Editing a minibinder against cyanobacterial MinC

The target is the probable septum site-determining protein MinC from Cyanophyceae, possibly one domain of it: MTSDNPIPPIVQIQLQSTLDKLLLILPPPSKADLPSDWPILEHALKTFIKAKEGSWQPEVPVHLIVEDRLLDVRQLQAIAEILEAVHLNLRWLQTTRRQTAIAAVTLGYSVDQAPRIPTLLIPDPPPPLAPPLYLTSPVRSGTEIRHPGNIILVGDVNPGGNLIANGDILIWGTLRGTAHAGAEGNEDAIIMILKLGASQLRIADLVARVSPEAADQGEPEVAYITPDGIRLASARSFKKIK

The starting binder is a 71-residue miniprotein: QKMTEEEKYKLLEELFGDPNSEDIDFLIFIDALSKEQLEALYEAVKKAAETSGNSPKYKKYLELIEFFIRQ

In silico complex, binder last:
Amino acid sequence: MTSDNPIPPIVQIQLQSTLDKLLLILPPPSKADLPSDWPILEHALKTFIKAKEGSWQPEVPVHLIVEDRLLDVRQLQAIAEILEAVHLNLRWLQTTRRQTAIAAVTLGYSVDQAPRIPTLLIPDPPPPLAPPLYLTSPVRSGTEIRHPGNIILVGDVNPGGNLIANGDILIWGTLRGTAHAGAEGNEDAIIMILKLGASQLRIADLVARVSPEAADQGEPEVAYITPDGIRLASARSFKKIK
Amino acid sequence: QKMTEEEKYKLLEELFGDPNSEDIDFLIFIDALSKEQLEALYEAVKKAAETSGNSPKYKKYLELIEFFIRQ
Repeated sequence: MTSDNPIPPIVQIQLQSTLDKLLLILPPPSKADLPSDWPILEHALKTFIKAKEGSWQPEVPVHLIVEDRLLDVRQLQAIAEILEAVHLNLRWLQTTRRQTAIAAVTLGYSVDQAPRIPTLLIPDPPPPLAPPLYLTSPVRSGTEIRHPGNIILVGDVNPGGNLIANGDILIWGTLRGTAHAGAEGNEDAIIMILKLGASQLRIADLVARVSPEAADQGEPEVAYITPDGIRLASARSFKKIK
Repeated sequence: QKMTEEEKYKLLEELFGDPNSEDIDFLIFIDALSKEQLEALYEAVKKAAETSGNSPKYKKYLELIEFFIRQ
């Protein structure tokens, strides 16, 4: 007698160890008729982490893979606390959801919004830009935010903070870290900054460093590529060229 | 459709009363943006206004952005 086993949904937490980090992969959220999914996930995570305790080196950074699950600030804090109880540090998070990305940035985590599913069925051309990521929290020292579209920040990028966008970067605030527009090679991408501090600017494959002496020019500035490399212009002058 | 420099500064004075250098820099910033970029900035500033205790100032900035979007 043979049984017909459908492929079970991905409902279990996975842990993958690499040389320098732990990947903690959350299952996809429950389907349309929700029982409350969060208490089930929280309990499962506590049980799983406790059962696996001792299978890793202490203080190893955790990279959390969330995909399309929505998590808010409280839920991320709860996950972080579960991990801390076994001496693990949440440091980095992958999510396709804007709400989850914003919550993670609010808590000071590095965020990658690129999908974890390979694009094996897509030809060589890069995919279209994702919808914009809107940030209203400062990008803190040591934090990296990667988004496969445009990034719009109302706030500052502190020294050691890093924005990476496949499209444009708009910063209504002070840039004192790194901004990398057109990260997949789009040379038409721009970086527009309200207050340009000592920083590093990247567009596509090009890099320009803004020294402290060159910073603080008094007007908003735009960085863009020319045949001679990355140029800075006052936002006033850039508009006239366009 | 396109405002003169004089009209832009008049609008800024009308919305802000006594605009400071940061308000003027904001005008310069948004004047350089495409419509798509203005719409994106609007959403970011709206979210910032929702989480901030400085909501009257953000309302004025949102109003200015809207004016530029509708040109």

The site is a largely hydrophobic surface formed by the target's strands, including Tyr134, Ile152, Leu170, Trp172 and Met192, bordered by loop residue Pro220 and a helix carrying Ala235 and Arg236. The binder's second helix lies toward Met192 and Pro220, and its third runs across Ile152 and Tyr134. All structures and binding effects here are model predictions, and experiments might show something different. Each trial edits the current lead, initially the starting binder, and is compared with it.

In the presence of Lys47→Arg, predicted binding to the target appears enhanced. The lysine, on the binder's third helix, only grazes the target's Thr136, whereas the arginine rests against Tyr134. Arginine keeps the positive charge but ends in a broad, flat group that probably suits an aromatic neighbor better. This variant becomes the current lead.

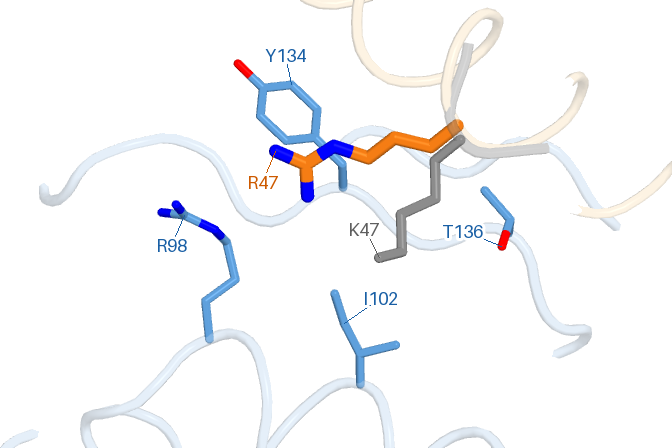
Lys47→Arg near the target's Tyr134 and Thr136, with the old side chain in gray, the new one in orange and target residues in blue. In every panel, a dashed line is a polar contact in that particular model; the discussion ignores those that don't recur across predictions.

With Leu41→Met, predicted binding improves. Leucine at this third-helix position meets only the target's Trp172. Methionine keeps that contact and also reaches Ile152 and Leu170, although binder Ala44 loses touch with Tyr134. A longer, unbranched hydrophobic chain plausibly follows the strand surface more closely. The edit joins Arg47 in the current lead.

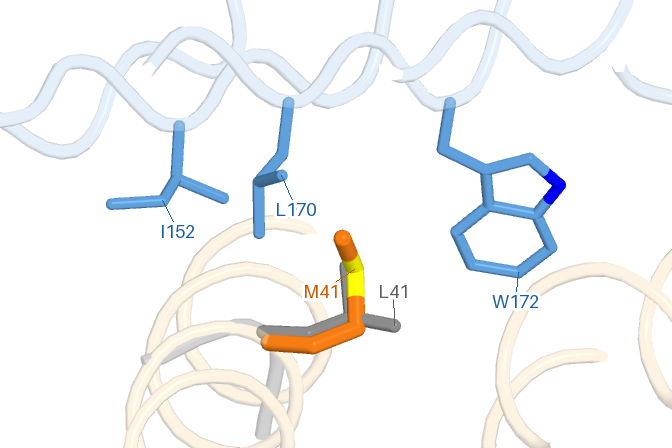
Leu41→Met beside the target's Ile152, Leu170 and Trp172.

Modelled binding after Arg47→Tyr is about the same. The tyrosine retains the contact with the target's Tyr134 and adds Ile102 and Thr136. Elsewhere, binder Glu22, Asp25 and Ala44 pick up target Trp172, Leu194 and Tyr134, respectively. These extra contacts bring no clear benefit, yet losing the charge brings no clear cost, which suggests that packing is what matters at position 47. The current lead keeps arginine.

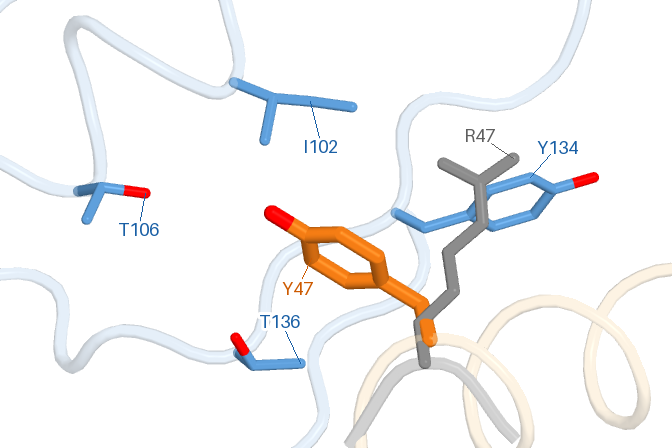
Arg47→Tyr among the target's Ile102, Thr106, Tyr134 and Thr136.

Once Leu33→Pro is introduced, the binder is predicted to hold the target more loosely. Leu33 sits in the loop between the binder's second and third helices and covers the target's Leu170 and Met192. With proline, the binder takes a different pose, and this position touches Trp172 instead. Proline's shorter reach and constrained backbone may both disturb the way the loop presents the helices. Leucine stays.

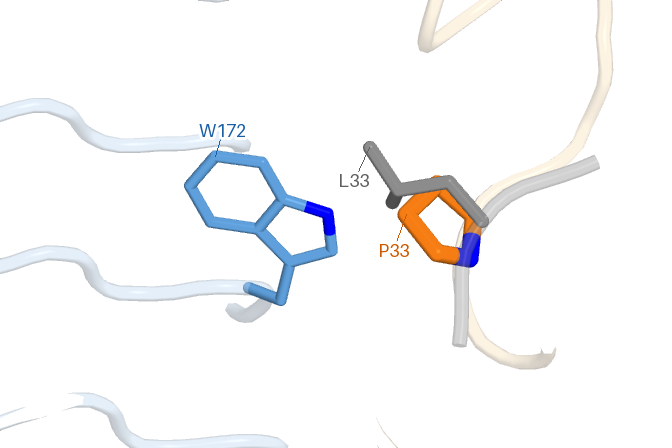
Leu33→Pro and the target's Trp172, with the old binder laid onto the new pose.

In the presence of Tyr61→Val, computed binding appears essentially unaffected. Both side chains touch the target's Trp172 from the binder's fourth helix. On its second helix, Phe26, Ile28 and Ile30 gain contacts with target Leu194, Glu219 and Trp172, respectively. The aromatic ring at 61 seems dispensable, though those adjustments could be compensating for it. The edit is not carried forward.

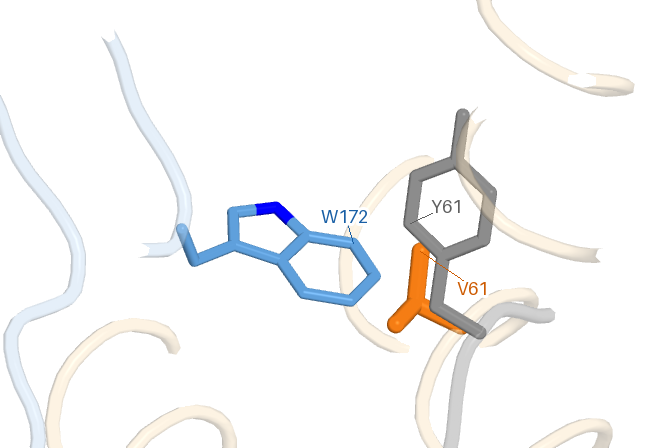
Tyr61→Val next to the target's Trp172.

With Tyr9→Val/Glu43→Arg, predicted binding weakens. Tyr9, on the binder's first helix, hydrogen-bonds to the target's Arg236, while valine has no polar group to offer and makes no lasting contact. On the third helix, Arg43 preserves the glutamate's packing against target Tyr134 and adds a hydrogen bond to it, and binder Ala44 regains that ring too. The lost Arg236 bond is a plausible cause, but the charge reversal at 43 could also contribute. Neither edit is kept.

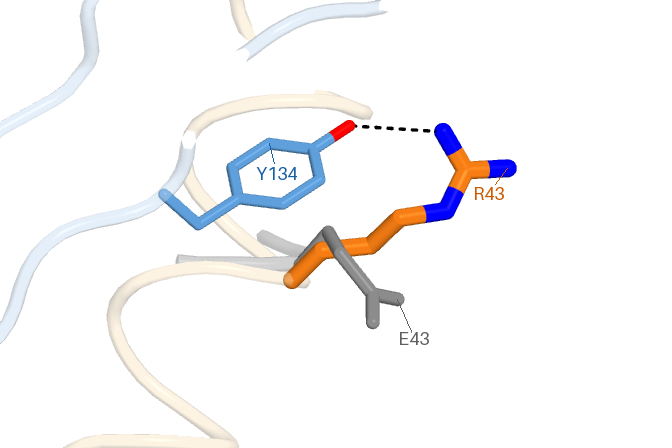
Glu43→Arg beside the target's Tyr134.

Predicted binding after Ala44→Pro is much weaker. Alanine sets its small methyl group against the target's Ile152, and the proline variant has no reliable placement from which to read contacts. Position 44 lies within the binder's third helix, where proline cannot donate the usual backbone hydrogen bond. A distorted helix is therefore a likely explanation, and alanine remains.

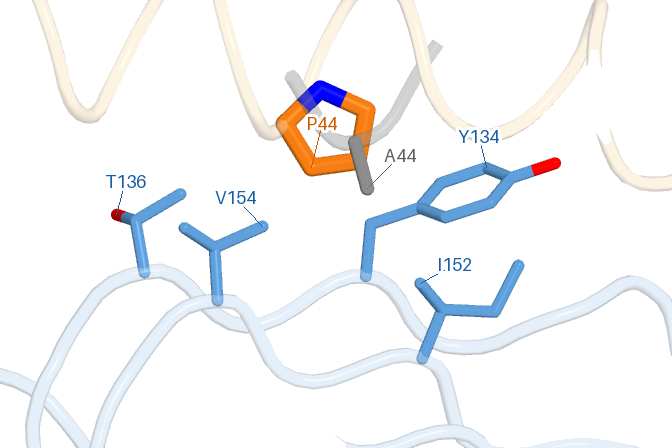
Ala44→Pro with the target's Tyr134, Thr136, Ile152 and Val154.

Once Arg47→Ile is made, the binder is expected to bind much as before. Isoleucine lies against the target's Tyr134 and Thr136, and binder Ala44 again touches Tyr134. Arginine, tyrosine and isoleucine differ greatly in chemistry, but each engages that ring, which the original lysine does not. This shared contact may explain their similar performance. The current lead is unchanged.

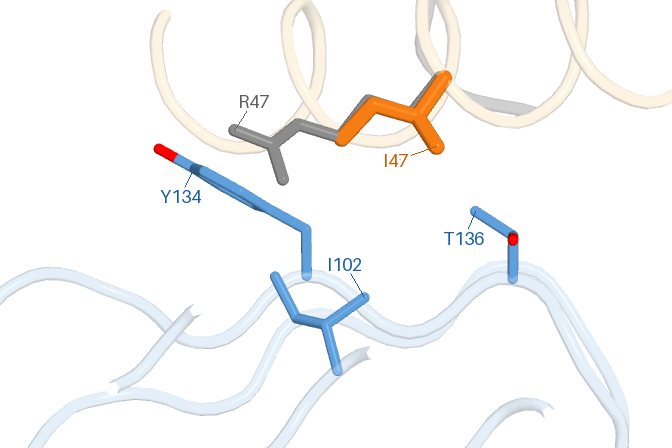
Arg47→Ile near the target's Ile102, Tyr134 and Thr136.

In the presence of Ala40→Ile, predicted binding appears greatly diminished. Alanine, on the binder's third helix, touches only the target's Ile152, and isoleucine extends to Pro132 and Tyr134 as well. Binder Ala44 gains Tyr134, while Leu33 loses the target's Leu170. These contacts do not readily explain so large a drop. Isoleucine branches right beside the backbone and may fit awkwardly here. The edit is dropped.

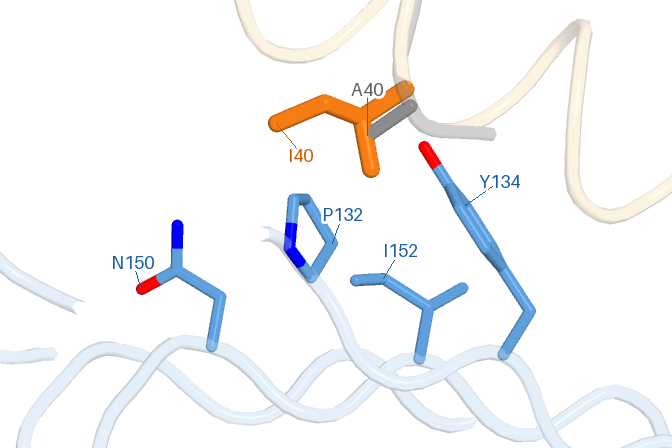
Ala40→Ile facing the target's Pro132, Tyr134, Asn150 and Ile152.

With Ala40→Leu/Val45→Met, modelled binding improves. Leu40 spans the target's Pro132, Tyr134, Asn150 and Ile152, while Met45, farther along the same helix, touches Trp172 as valine did. Binder Glu22, Asp25 and Ala44 also gain target Trp172, Leu194 and Tyr134, respectively. Leucine branches farther from the backbone than isoleucine and may fill this space more comfortably, and methionine generally suits a helix better than valine. Neither edit is tested alone, so the credit belongs to the pair, and both enter the current lead.

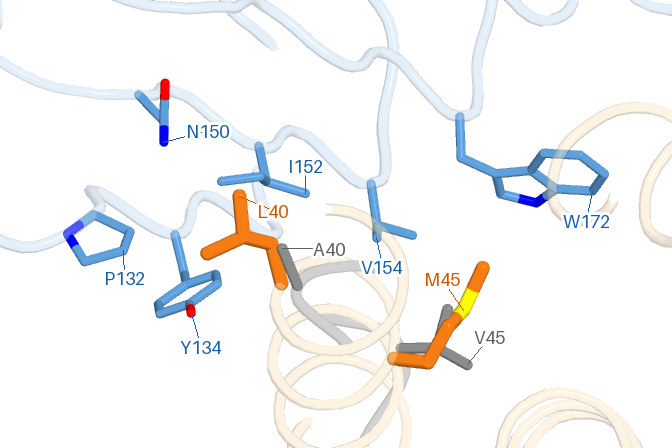
Ala40→Leu/Val45→Met with the target's Pro132, Tyr134, Asn150, Ile152, Val154 and Trp172.

Computed binding after Ala32→Gly/Thr51→Glu is roughly the same. Removing the methyl group at 32, on the binder's second helix, turns packing against the target's Met192 and Ala235 into faint contact with these and with Phe238 and Lys240. At 51, on the third helix, threonine just brushes target Thr136, whereas glutamate lies against it and forms a hydrogen bond. A loss and a gain may cancel, or both may be minor. The pair is set aside.

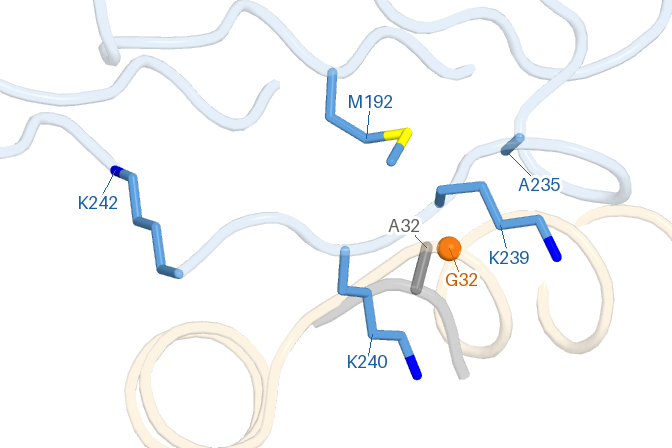
Ala32→Gly near the target's Met192, Ala235, Lys239, Lys240 and Lys242.

Once Glu22→Ala is introduced, the binder is predicted to bind far more loosely. Glu22, on the second helix, rests against the target's Trp172, and alanine makes no persistent target contact. Binder Asp25 also loses target Leu194, and a new salt bridge from binder Glu5 to target Arg236 does not rescue the variant. Glutamate's methylene groups may help cover the tryptophan, although that contact alone hardly accounts for the size of the effect. Glu22 is retained.

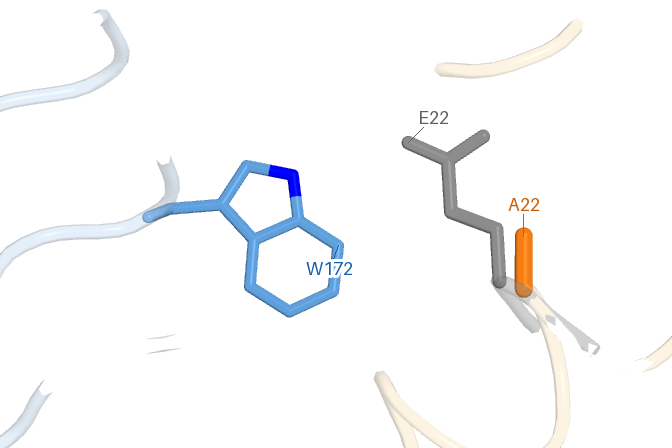
Glu22→Ala beside the target's Trp172.

In the presence of Asp25→Ser, predicted binding appears little changed. Aspartate, on the binder's second helix, touches the target's Leu194 and Pro220. Serine keeps only Pro220, while binder Tyr61 regains contact with Trp172. Neither the charge nor the reach to Leu194 seems essential, which also makes the lost Leu194 contact an unlikely explanation for the previous trial. The current lead keeps aspartate.

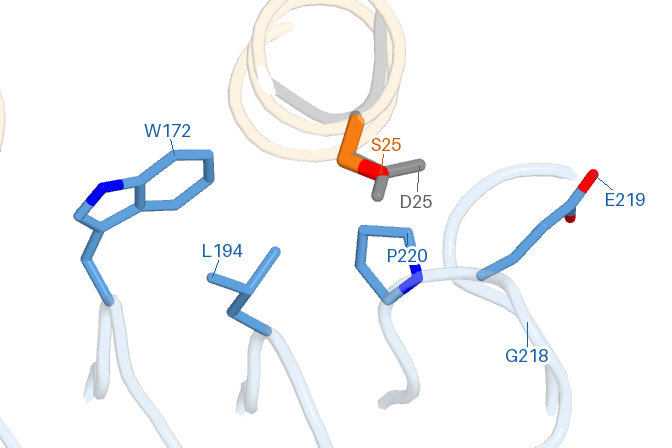
Asp25→Ser with the target's Trp172, Leu194, Gly218, Glu219 and Pro220.

With Phe29→Leu, modelled binding weakens sharply. From the binder's second helix, the phenylalanine nestles among the target's Ile171, Trp172, Met192, Ile193, Leu194 and Pro220. Leucine reaches only Trp172 and Pro220, and the pose shifts. Binder Tyr9 loses its hydrogen bond to target Arg236, and Glu22 and Asp25 come away from Trp172 and Leu194. Hydrophobicity alone seems insufficient here, since the large, flat ring probably both fills the pocket and positions the binder. Phenylalanine stays.

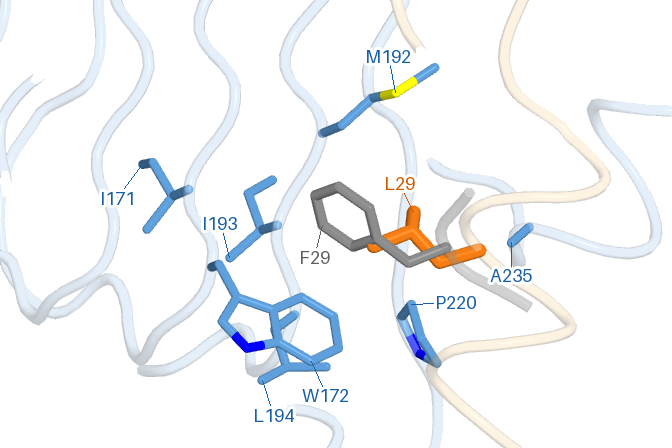
Phe29→Leu amid the target's Ile171, Trp172, Met192, Ile193, Leu194, Pro220 and Ala235.

Predicted binding after Asp18→Glu is about the same. Position 18 lies in a binder loop, and neither residue makes sustained contact with the target. Lengthening a side chain away from the interface while keeping its charge would be expected to matter little. The edit is not adopted.

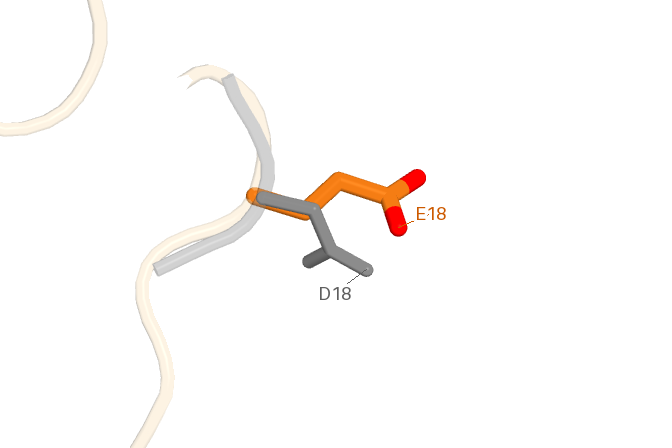
Asp18→Glu, with no target residue close enough to be drawn.

The best design overall carries Ala40→Leu/Leu41→Met/Val45→Met/Lys47→Arg, all on the third helix. It is predicted to bind far better than the starting binder, and its interface is modelled with confidence.

Its sequence is: QKMTEEEKYKLLEELFGDPNSEDIDFLIFIDALSKEQLELMYEAMKRAAETSGNSPKYKKYLELIEFFIRQ

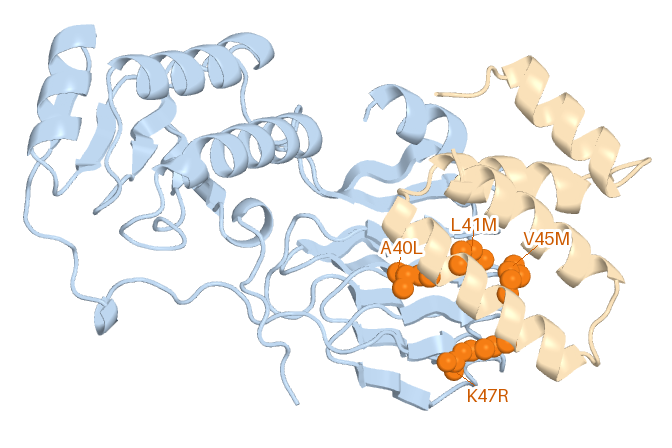
The final complex, with the target in pale blue, the binder in pale orange and side chains that differ from the start as orange spheres.

Against this target, the predictions favor well-fitted hydrophobic packing from two helices. On the binder's second helix, that means a large aromatic residue, Phe29, in the pocket around the target's Met192 and Trp172, with Glu22 retained beside the tryptophan. On the third, they favor flexible Met41 at Trp172, Leu40 over Ile152 in combination with Met45, and a residue at 47 that engages Tyr134, whether arginine, tyrosine or isoleucine. Around this core, binder Tyr9 and Gln37 hydrogen-bond to target Arg236 and Asp168, and binder Asp31 forms a salt bridge with target Lys239, though none is tested in isolation.

Binder positions 18, 25 and 61 tolerate the substitutions tried. The predictions argue against proline at 33 or 44, isoleucine at 40, shrinking Phe29 or Glu22, and the Tyr9→Val/Glu43→Arg pair. They favor side chains whose shape suits the surface, since added contacts alone do not reliably improve predicted binding.